Antibody Fv variants against a glycine cleavage H protein domain

The target is the lipoyl-binding domain of the probable glycine cleavage system H protein from Natronomonas pharaonis.

Target (residues cited without a prefix): VVRVGITDFAQDELGDIVFVELPSVGDRIEHEAEFGVIESIKAVSDLYAPVSGEVVAVNDDLEDAPELVNDDPFGDGWLLEVE

Starting Fv (heavy chain H:, light chain L:, each numbered sequentially): VH: EVQLVQSGAEVKKPGASVKVSCKASGYTFTSRNMHWVRQAPGQGLEWIGYILPRIGIGTYRRKFQGRVTMTADTSTSTVYMELSSLRSEDTAVYYCARREKRPGRRVGFAYWGQGTLVTVSS VL: DVQVTQSPSSLSASVGDRVTITCRSSQSNGISGFGNRFSWYLHKPGKAPQLLIYEASRRASGVPDRFSGSGSGTDFTLTISSLQPEDFATYYCQQQLRRFFTFGQGTKVEIK

Predicted structure:
Amino acid sequence: VVRVGITDFAQDELGDIVFVELPSVGDRIEHEAEFGVIESIKAVSDLYAPVSGEVVAVNDDLEDAPELVNDDPFGDGWLLEVE
Amino acid sequence: EVQLVQSGAEVKKPGASVKVSCKASGYTFTSRNMHWVRQAPGQGLEWIGYILPRIGIGTYRRKFQGRVTMTADTSTSTVYMELSSLRSEDTAVYYCARREKRPGRRVGFAYWGQGTLVTVSS
Amino acid sequence: DVQVTQSPSSLSASVGDRVTITCRSSQSNGISGFGNRFSWYLHKPGKAPQLLIYEASRRASGVPDRFSGSGSGTDFTLTISSLQPEDFATYYCQQQLRRFFTFGQGTKVEIK
Repeated sequence: VVRVGITDFAQDELGDIVFVELPSVGDRIEHEAEFGVIESIKAVSDLYAPVSGEVVAVNDDLEDAPELVNDDPFGDGWLLEVE
Repeated sequence: EVQLVQSGAEVKKPGASVKVSCKASGYTFTSRNMHWVRQAPGQGLEWIGYILPRIGIGTYRRKFQGRVTMTADTSTSTVYMELSSLRSEDTAVYYCARREKRPGRRVGFAYWGQGTLVTVSS
Repeated sequence: DVQVTQSPSSLSASVGDRVTITCRSSQSNGISGFGNRFSWYLHKPGKAPQLLIYEASRRASGVPDRFSGSGSGTDFTLTISSLQPEDFATYYCQQQLRRFFTFGQGTKVEIK
């Protein structure tokens, strides 16, 4: 099981995050393919999968509290987990 | 128990503004977006937008951009939707609505306020 | 803007009938590649809408087995396997595409 997050560099470039779209549990993501979207006040960025696998967990807080990706990128700002 | 209780009916003239409230209880107010949906007489449901209560930022359907403002008061767990420059076409029942939290799932609007009738007439 | 078109606009049916309602969206859920962010609602005059189906095919809490949803991409279907007296209402589909939501125009199901 691999936990996927966003780097501090990528987070800083996006500014204040206002929307995060992620797959659901059971969806499959593929290495280097788009798996989600982050939107800030300034920009929209596609998220590309660092590994292939089935999504086994998703951070359910992010669709309603997307700012957690900025506020706590290595803790409560995690994105999803893959097998 | 999640409850969404809205303010009472309003009668307005064209050109005025209306501010409808939605008081939330039974959950952590800042943990979920609050959406607004309306239905004009004889018409279907129409999504207006949502607000992120923790940071006070709204996302609005393009049609309403510039006329709608959503705000949140975390101290009273209340969301407000203000619609300005009212026209007769804005006559509708306005609902606040919230998604259900379900682990790993993206649930639709499971919780709705009772609706607020806004009538715009000369 | 995304367009979501329901068919039919209305239908007449009897208790016990199988009813099928379809929605077509002008856009799939985009490059993200997930998920059927499609929901179905029941709405009666004077009452708030009631969520029936989410993620295209999952029943919301308390929704009877007679309601089922299917579809992917741009084409989605709600089926009521055996219509009951309480099911005469207007039905709406809804797509979420990124942060924006769009309802279909509705299908009124009336007693024959």

Nothing here is measured: all structures and effects on binding are a model's predictions.

1. With H:Y50W/H:P103S/L:F34M/L:Q96L, the complex is predicted to hold about as well as before. H:Trp50 rests on Phe19, which tyrosine only grazes, and H:Ser103 adds a hydrogen bond to Asp60. L:Met34 still covers Glu21, Leu22 and Pro23 but trades Phe35 for Gly36, while L:Leu96 stays peripheral. The new contacts bring no net gain, so the starting design remains the parent.

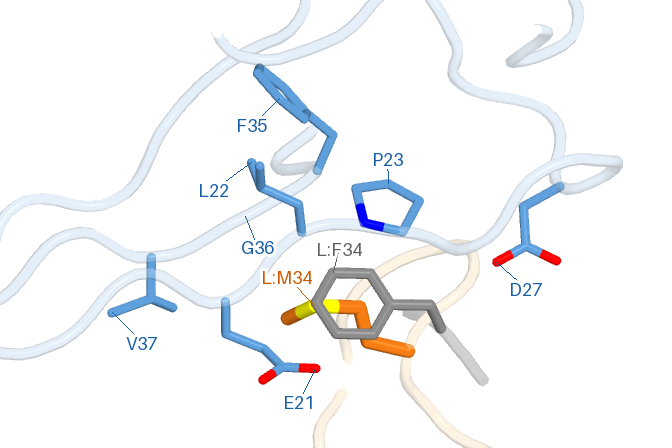
L:F34M, old side chain gray and new orange, with target residues including Glu21, Leu22, Pro23 and Phe35 in blue. Throughout, dashed lines are the polar contacts of just the one model drawn; the text counts only contacts that most of the models share.

2. The predicted effect of L:G33A on binding is neutral. The added methyl in CDR-L1 brushes Pro23 and Asp27, where glycine has no lasting contact, but neighboring L:Phe34 loses its packing against Phe35. The mutation is not kept.

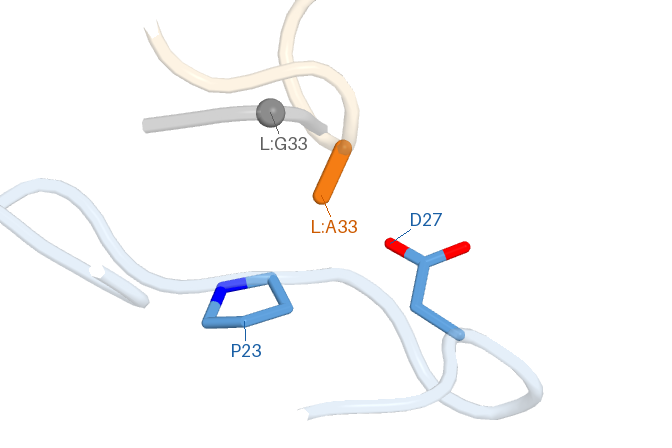
L:G33A beside target Pro23 and Asp27.

3. Modelling H:R106K suggests unchanged binding. This CDR-H3 position gives up its salt bridge to Asp60 and only skims Leu22, Pro23, Ser24 and Val58. A new bridge from L:Arg37 to Glu21 may compensate. The parent stays.

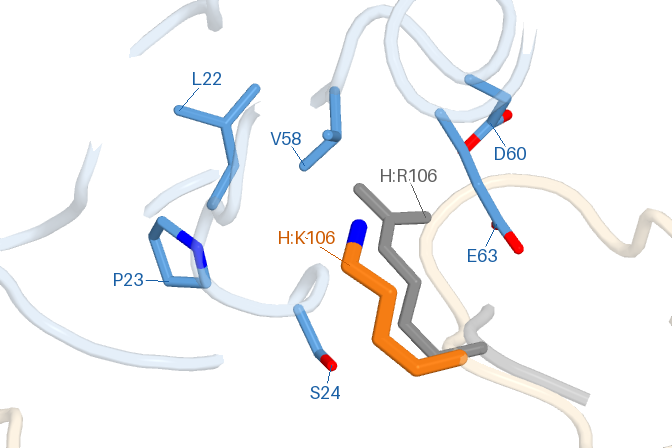
H:R106K with target Leu22, Pro23, Ser24, Val58 and Asp60.

4. H:F29L/H:I55T/H:R106K/L:F34L, compared with the parent, is predicted to enhance affinity. L:Leu34 keeps the patch from Glu21 to Pro23 and exchanges Phe35 for Gly36. H:Leu29 is off the interface, the shorter H:Thr55 largely releases Glu67, and H:Lys106 behaves as in variant 3. Packing against Asp64 and Val18 also thins, so the contacts do not explain the gain. All four mutations carry forward.

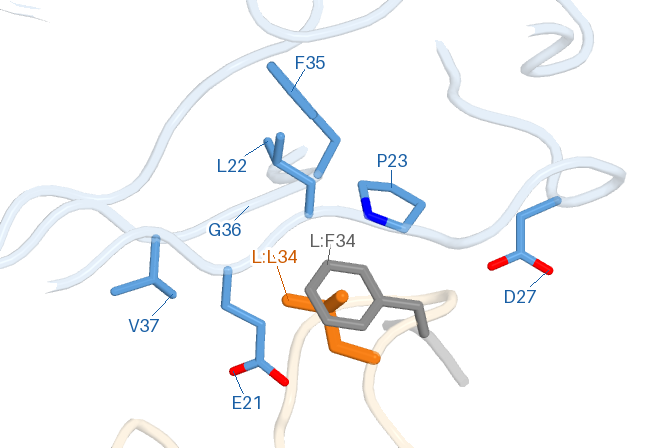
L:F34L among target Glu21, Leu22, Pro23, Phe35 and Gly36.

5. L:S32P/L:R37S makes predicted binding stronger. Neither new CDR-L1 residue holds the target, and the bonds from L:Arg37 to Glu21 and the Leu22 backbone disappear. Others take over: L:Arg98 pairs with Glu21 and H:Lys106 bonds to the Leu22 backbone, while H:Arg32 gains a bridge to Glu63. The smaller serine may make room for this exchange, and proline may stiffen the loop, but neither is tested alone. This becomes the parent.

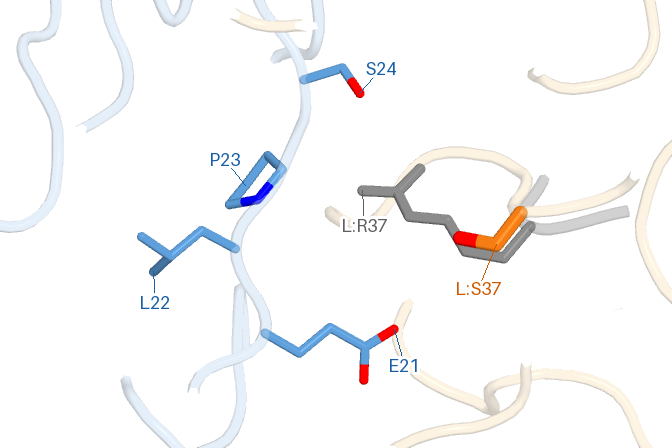
L:R37S near target Glu21, Leu22, Pro23 and Ser24.

6. With H:R99K, the complex is expected to stay about as stable. Lysine preserves this CDR-H3 salt bridge to Glu63 and also lies against that residue, suggesting that either positive side chain serves. The parent keeps arginine.

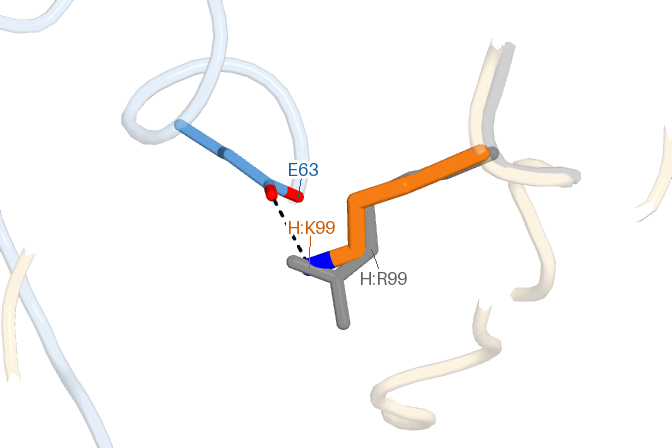
H:R99K beside target Glu63.

7. The computed effect of L:E55A is strongly detrimental. Alanine cannot make the hydrogen bond from CDR-L2 to Ser24. The adjacent backbone bond between H:Gly104 and Val25 also goes, as do the H:Arg32 bridges to Glu63 and Asp64. The glutamate probably helps seat the whole Fv, and a few new heavy-chain contacts do not make up for it. The variant is dropped.

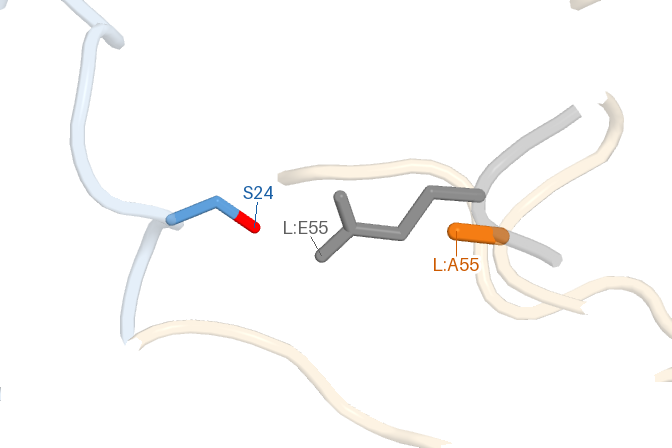
L:E55A beside target Ser24.

8. Modelling L:R99Q suggests much the same binding. Glutamine in CDR-L3 still leans on Phe19 and replaces the salt bridge to Glu39 with a hydrogen bond, so a neutral polar partner seems sufficient. The parent is unchanged.

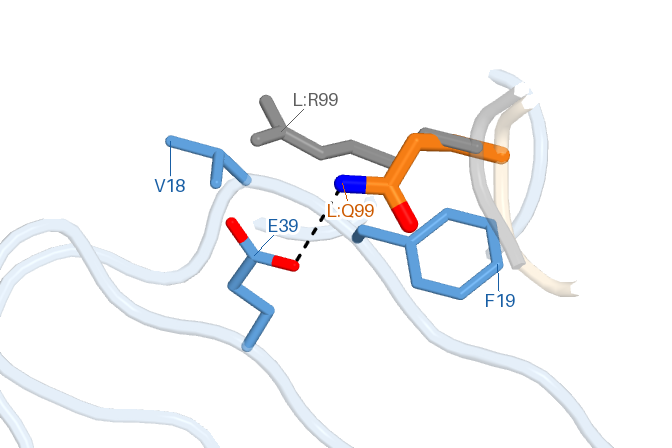
L:R99Q with target Val18, Phe19 and Glu39.

9. H:R32Y/L:R99F is predicted to reduce affinity sharply relative to the parent. The rings preserve packing, H:Tyr32 against Asp64 and L:Phe99 against Phe19 and Glu39, but cannot replace the salt bridges to Glu63, Asp64 and Glu39. L:Arg98 also releases Glu21. Leaving these acids with fewer partners is the likely cost, though each mutation's share is unknown. Neither is kept.

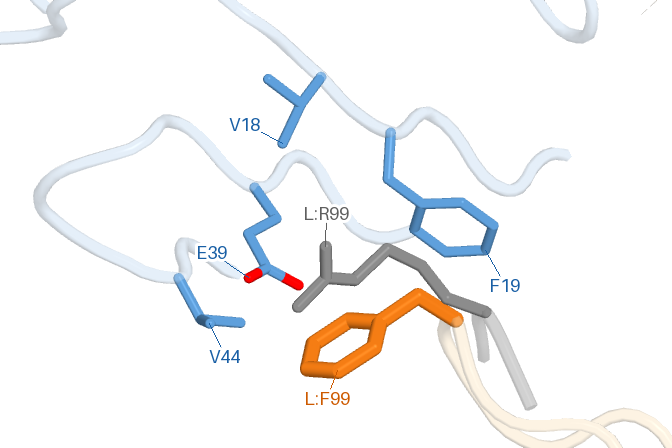
L:R99F with target Val18, Phe19, Glu39 and Val44.

10. H:R99T makes modelled binding weaker and is discarded. Short, uncharged threonine scarcely reaches Glu63, and the salt bridge is lost. Together with the tolerated lysine of variant 6, this points to a need for a long, positive side chain.

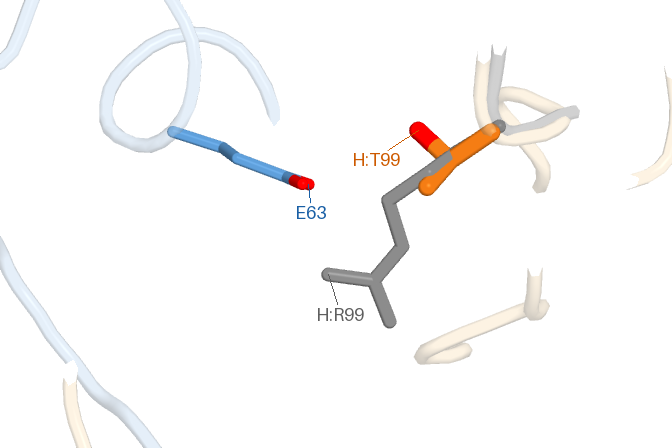
H:R99T beside target Glu63.

11. Owing to H:T55K/L:G33Y/L:R98K, the complex is predicted to weaken. H:Lys55 settles against Glu67, and L:Tyr33 replaces glycine's faint contacts with packing against Arg28, Ile29, Glu30 and Ala33. However, L:Lys98 retains Val37 without bridging to Glu21, and H:Arg32 loses its Glu63 bridge. The lost charge pairs may outweigh the added packing, and the parent stands.

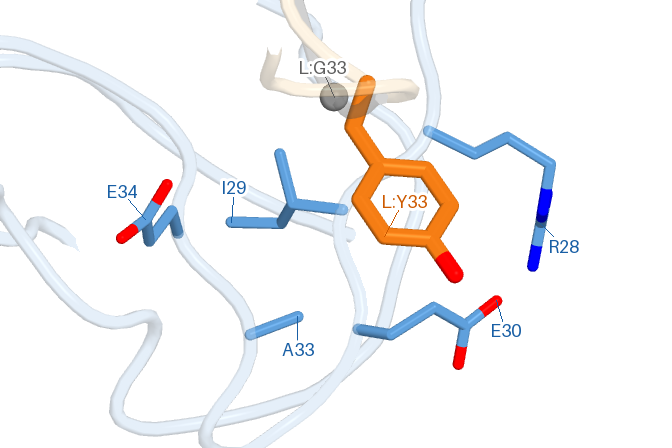
L:G33Y with target Arg28, Ile29, Glu30, Ala33 and Glu34.

12. The predicted effect of H:P103Y/L:R98M is a large loss of binding. H:Tyr103, like proline, stays marginal near Asp60. L:Met98 lies on Val37 and Val44 but has no charge for Glu21, which pairs with H:Lys106 instead, and the H:Arg32 bridge to Glu63 again breaks. Losing L:Arg98 is the likelier cause, although it is not isolated. Both mutations are dropped.

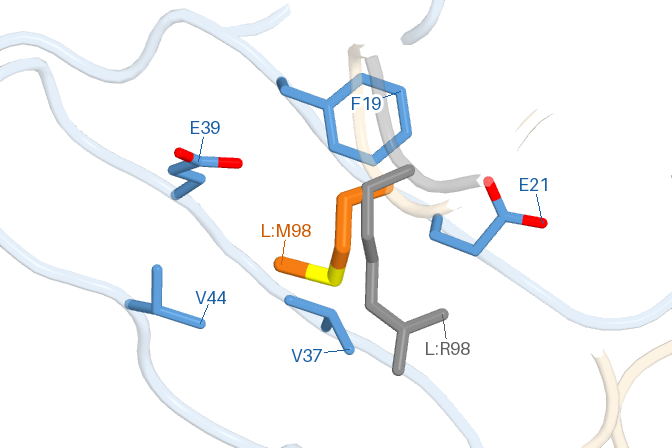
L:R98M among target Phe19, Glu21, Val37, Glu39 and Val44.

13. Modelling H:R54S/H:P103K/H:K106R/L:I31R suggests far poorer binding. L:Arg31 gains bridges to Glu34 and Asp46 but lacks isoleucine's contact with Phe35. H:Ser54 leaves Ala65 and reduces the Glu67 salt bridge to a hydrogen bond, while H:Lys103 and H:Arg106 match their predecessors' contacts. As in variant 7, both H:Arg32 bridges and the H:Gly104 bond to Val25 vanish, suggesting a shift in how the Fv sits. The parent is retained.

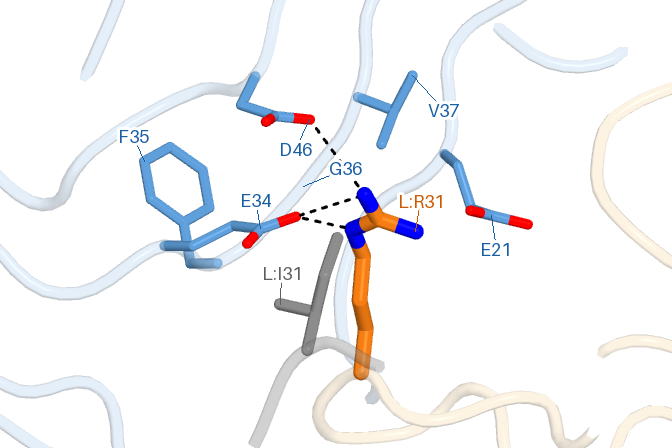
L:I31R with target Glu34, Phe35, Val37 and Asp46.

14. H:N33R/H:R102S/L:G33A/L:G35L is predicted to lower affinity compared with the parent. H:Arg33 keeps the CDR-H1 hydrogen bonds to Glu63 and Asp64 but moves its packing from Asp64 to Glu63. L:Ala33 meets Pro23, while H:Ser102 and L:Leu35 make little or no contact. The cost may be indirect, since H:Lys101 lets go of Asp60 and Asp61, and L:Arg98 of Glu21. The set is rejected.

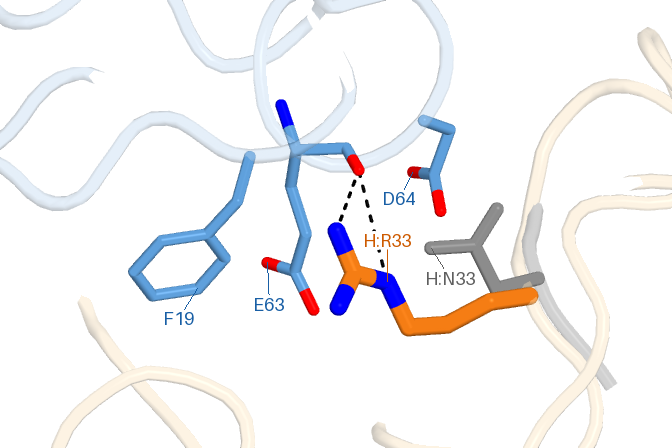
H:N33R with target Phe19, Glu63 and Asp64.

15. L:G33A makes predicted binding stronger and joins the parent. In place of glycine's scattered, faint contacts, the methyl rests against Phe35. The same mutation is neutral in variant 2, so the intervening changes, perhaps the nearby L:Pro32, L:Leu34 and L:Ser37, appear to position it better.

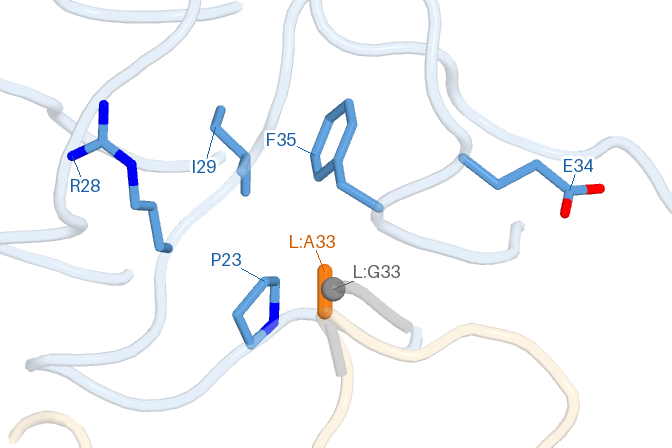
L:G33A among target Pro23, Arg28, Ile29, Glu34 and Phe35.

16. Owing to H:P53V/H:G58P/H:R102Y, the modelled complex strengthens, and all three are kept. The two CDR-H2 positions have no stable target contact before or after, and H:Tyr102, like arginine, only grazes Asp60. Elsewhere, H:Asn33 adds a hydrogen bond to Asp64 and H:Arg99 closes in on Glu63. Altered loop shape is plausible, but the mutated residues' own contacts do not explain the gain.

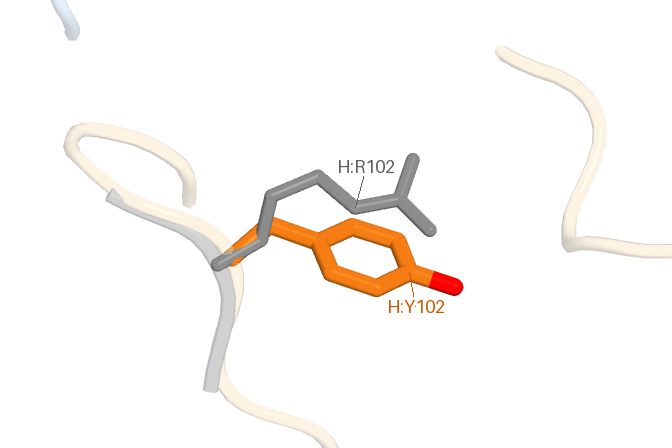
H:R102Y, with no target residue near enough to be drawn.

Variant 16 is the best design overall, with a confidently modelled interface and far better predicted binding than the start. It carries H:F29L/H:P53V/H:I55T/H:G58P/H:R102Y/H:R106K and L:S32P/L:G33A/L:F34L/L:R37S.

Final Fv: VH: EVQLVQSGAEVKKPGASVKVSCKASGYTLTSRNMHWVRQAPGQGLEWIGYILVRTGIPTYRRKFQGRVTMTADTSTSTVYMELSSLRSEDTAVYYCARREKYPGRKVGFAYWGQGTLVTVSS VL: DVQVTQSPSSLSASVGDRVTITCRSSQSNGIPALGNSFSWYLHKPGKAPQLLIYEASRRASGVPDRFSGSGSGTDFTLTISSLQPEDFATYYCQQQLRRFFTFGQGTKVEIK

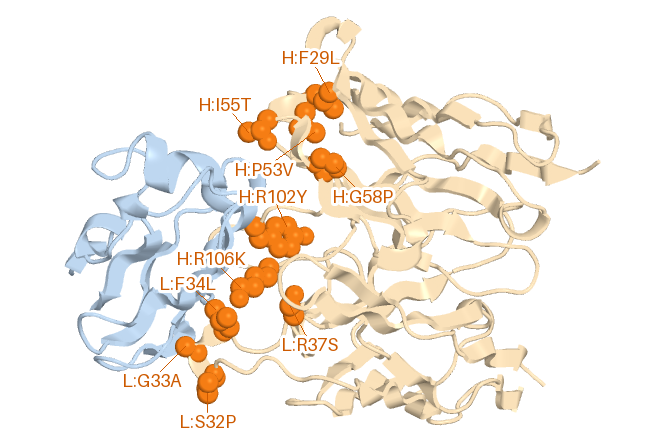
The final complex, target pale blue and binder pale orange, with side chains that differ from the start as orange spheres.

Against this acidic surface, the predictions favor long, positive side chains: H:Arg32 at Glu63 and Asp64, arginine or lysine at H:99 for Glu63, H:Lys101 at Asp61 and Asp64, H:Arg54 at Glu67, and L:Arg98 at Glu21. At L:99, either arginine or glutamine can cover Phe19 and bond to Glu39. The predictions also favor keeping the hydrogen bonds from L:Glu55 to Ser24, H:Gly104 to the Val25 backbone, and H:Asn33 to Glu63 and Asp64. The patch around Pro23 and Phe35 suits the aliphatic L:Ile31, L:Ala33 and L:Leu34.

The clearest changes to avoid are removing the L:Glu55 carboxylate and putting a short, neutral residue at H:99. Replacing H:Arg32 or L:Arg98 also looks unfavorable, though that evidence comes only from combined mutations. Extra bulk or charge is not predicted to pay when the established salt bridges are lost along the way.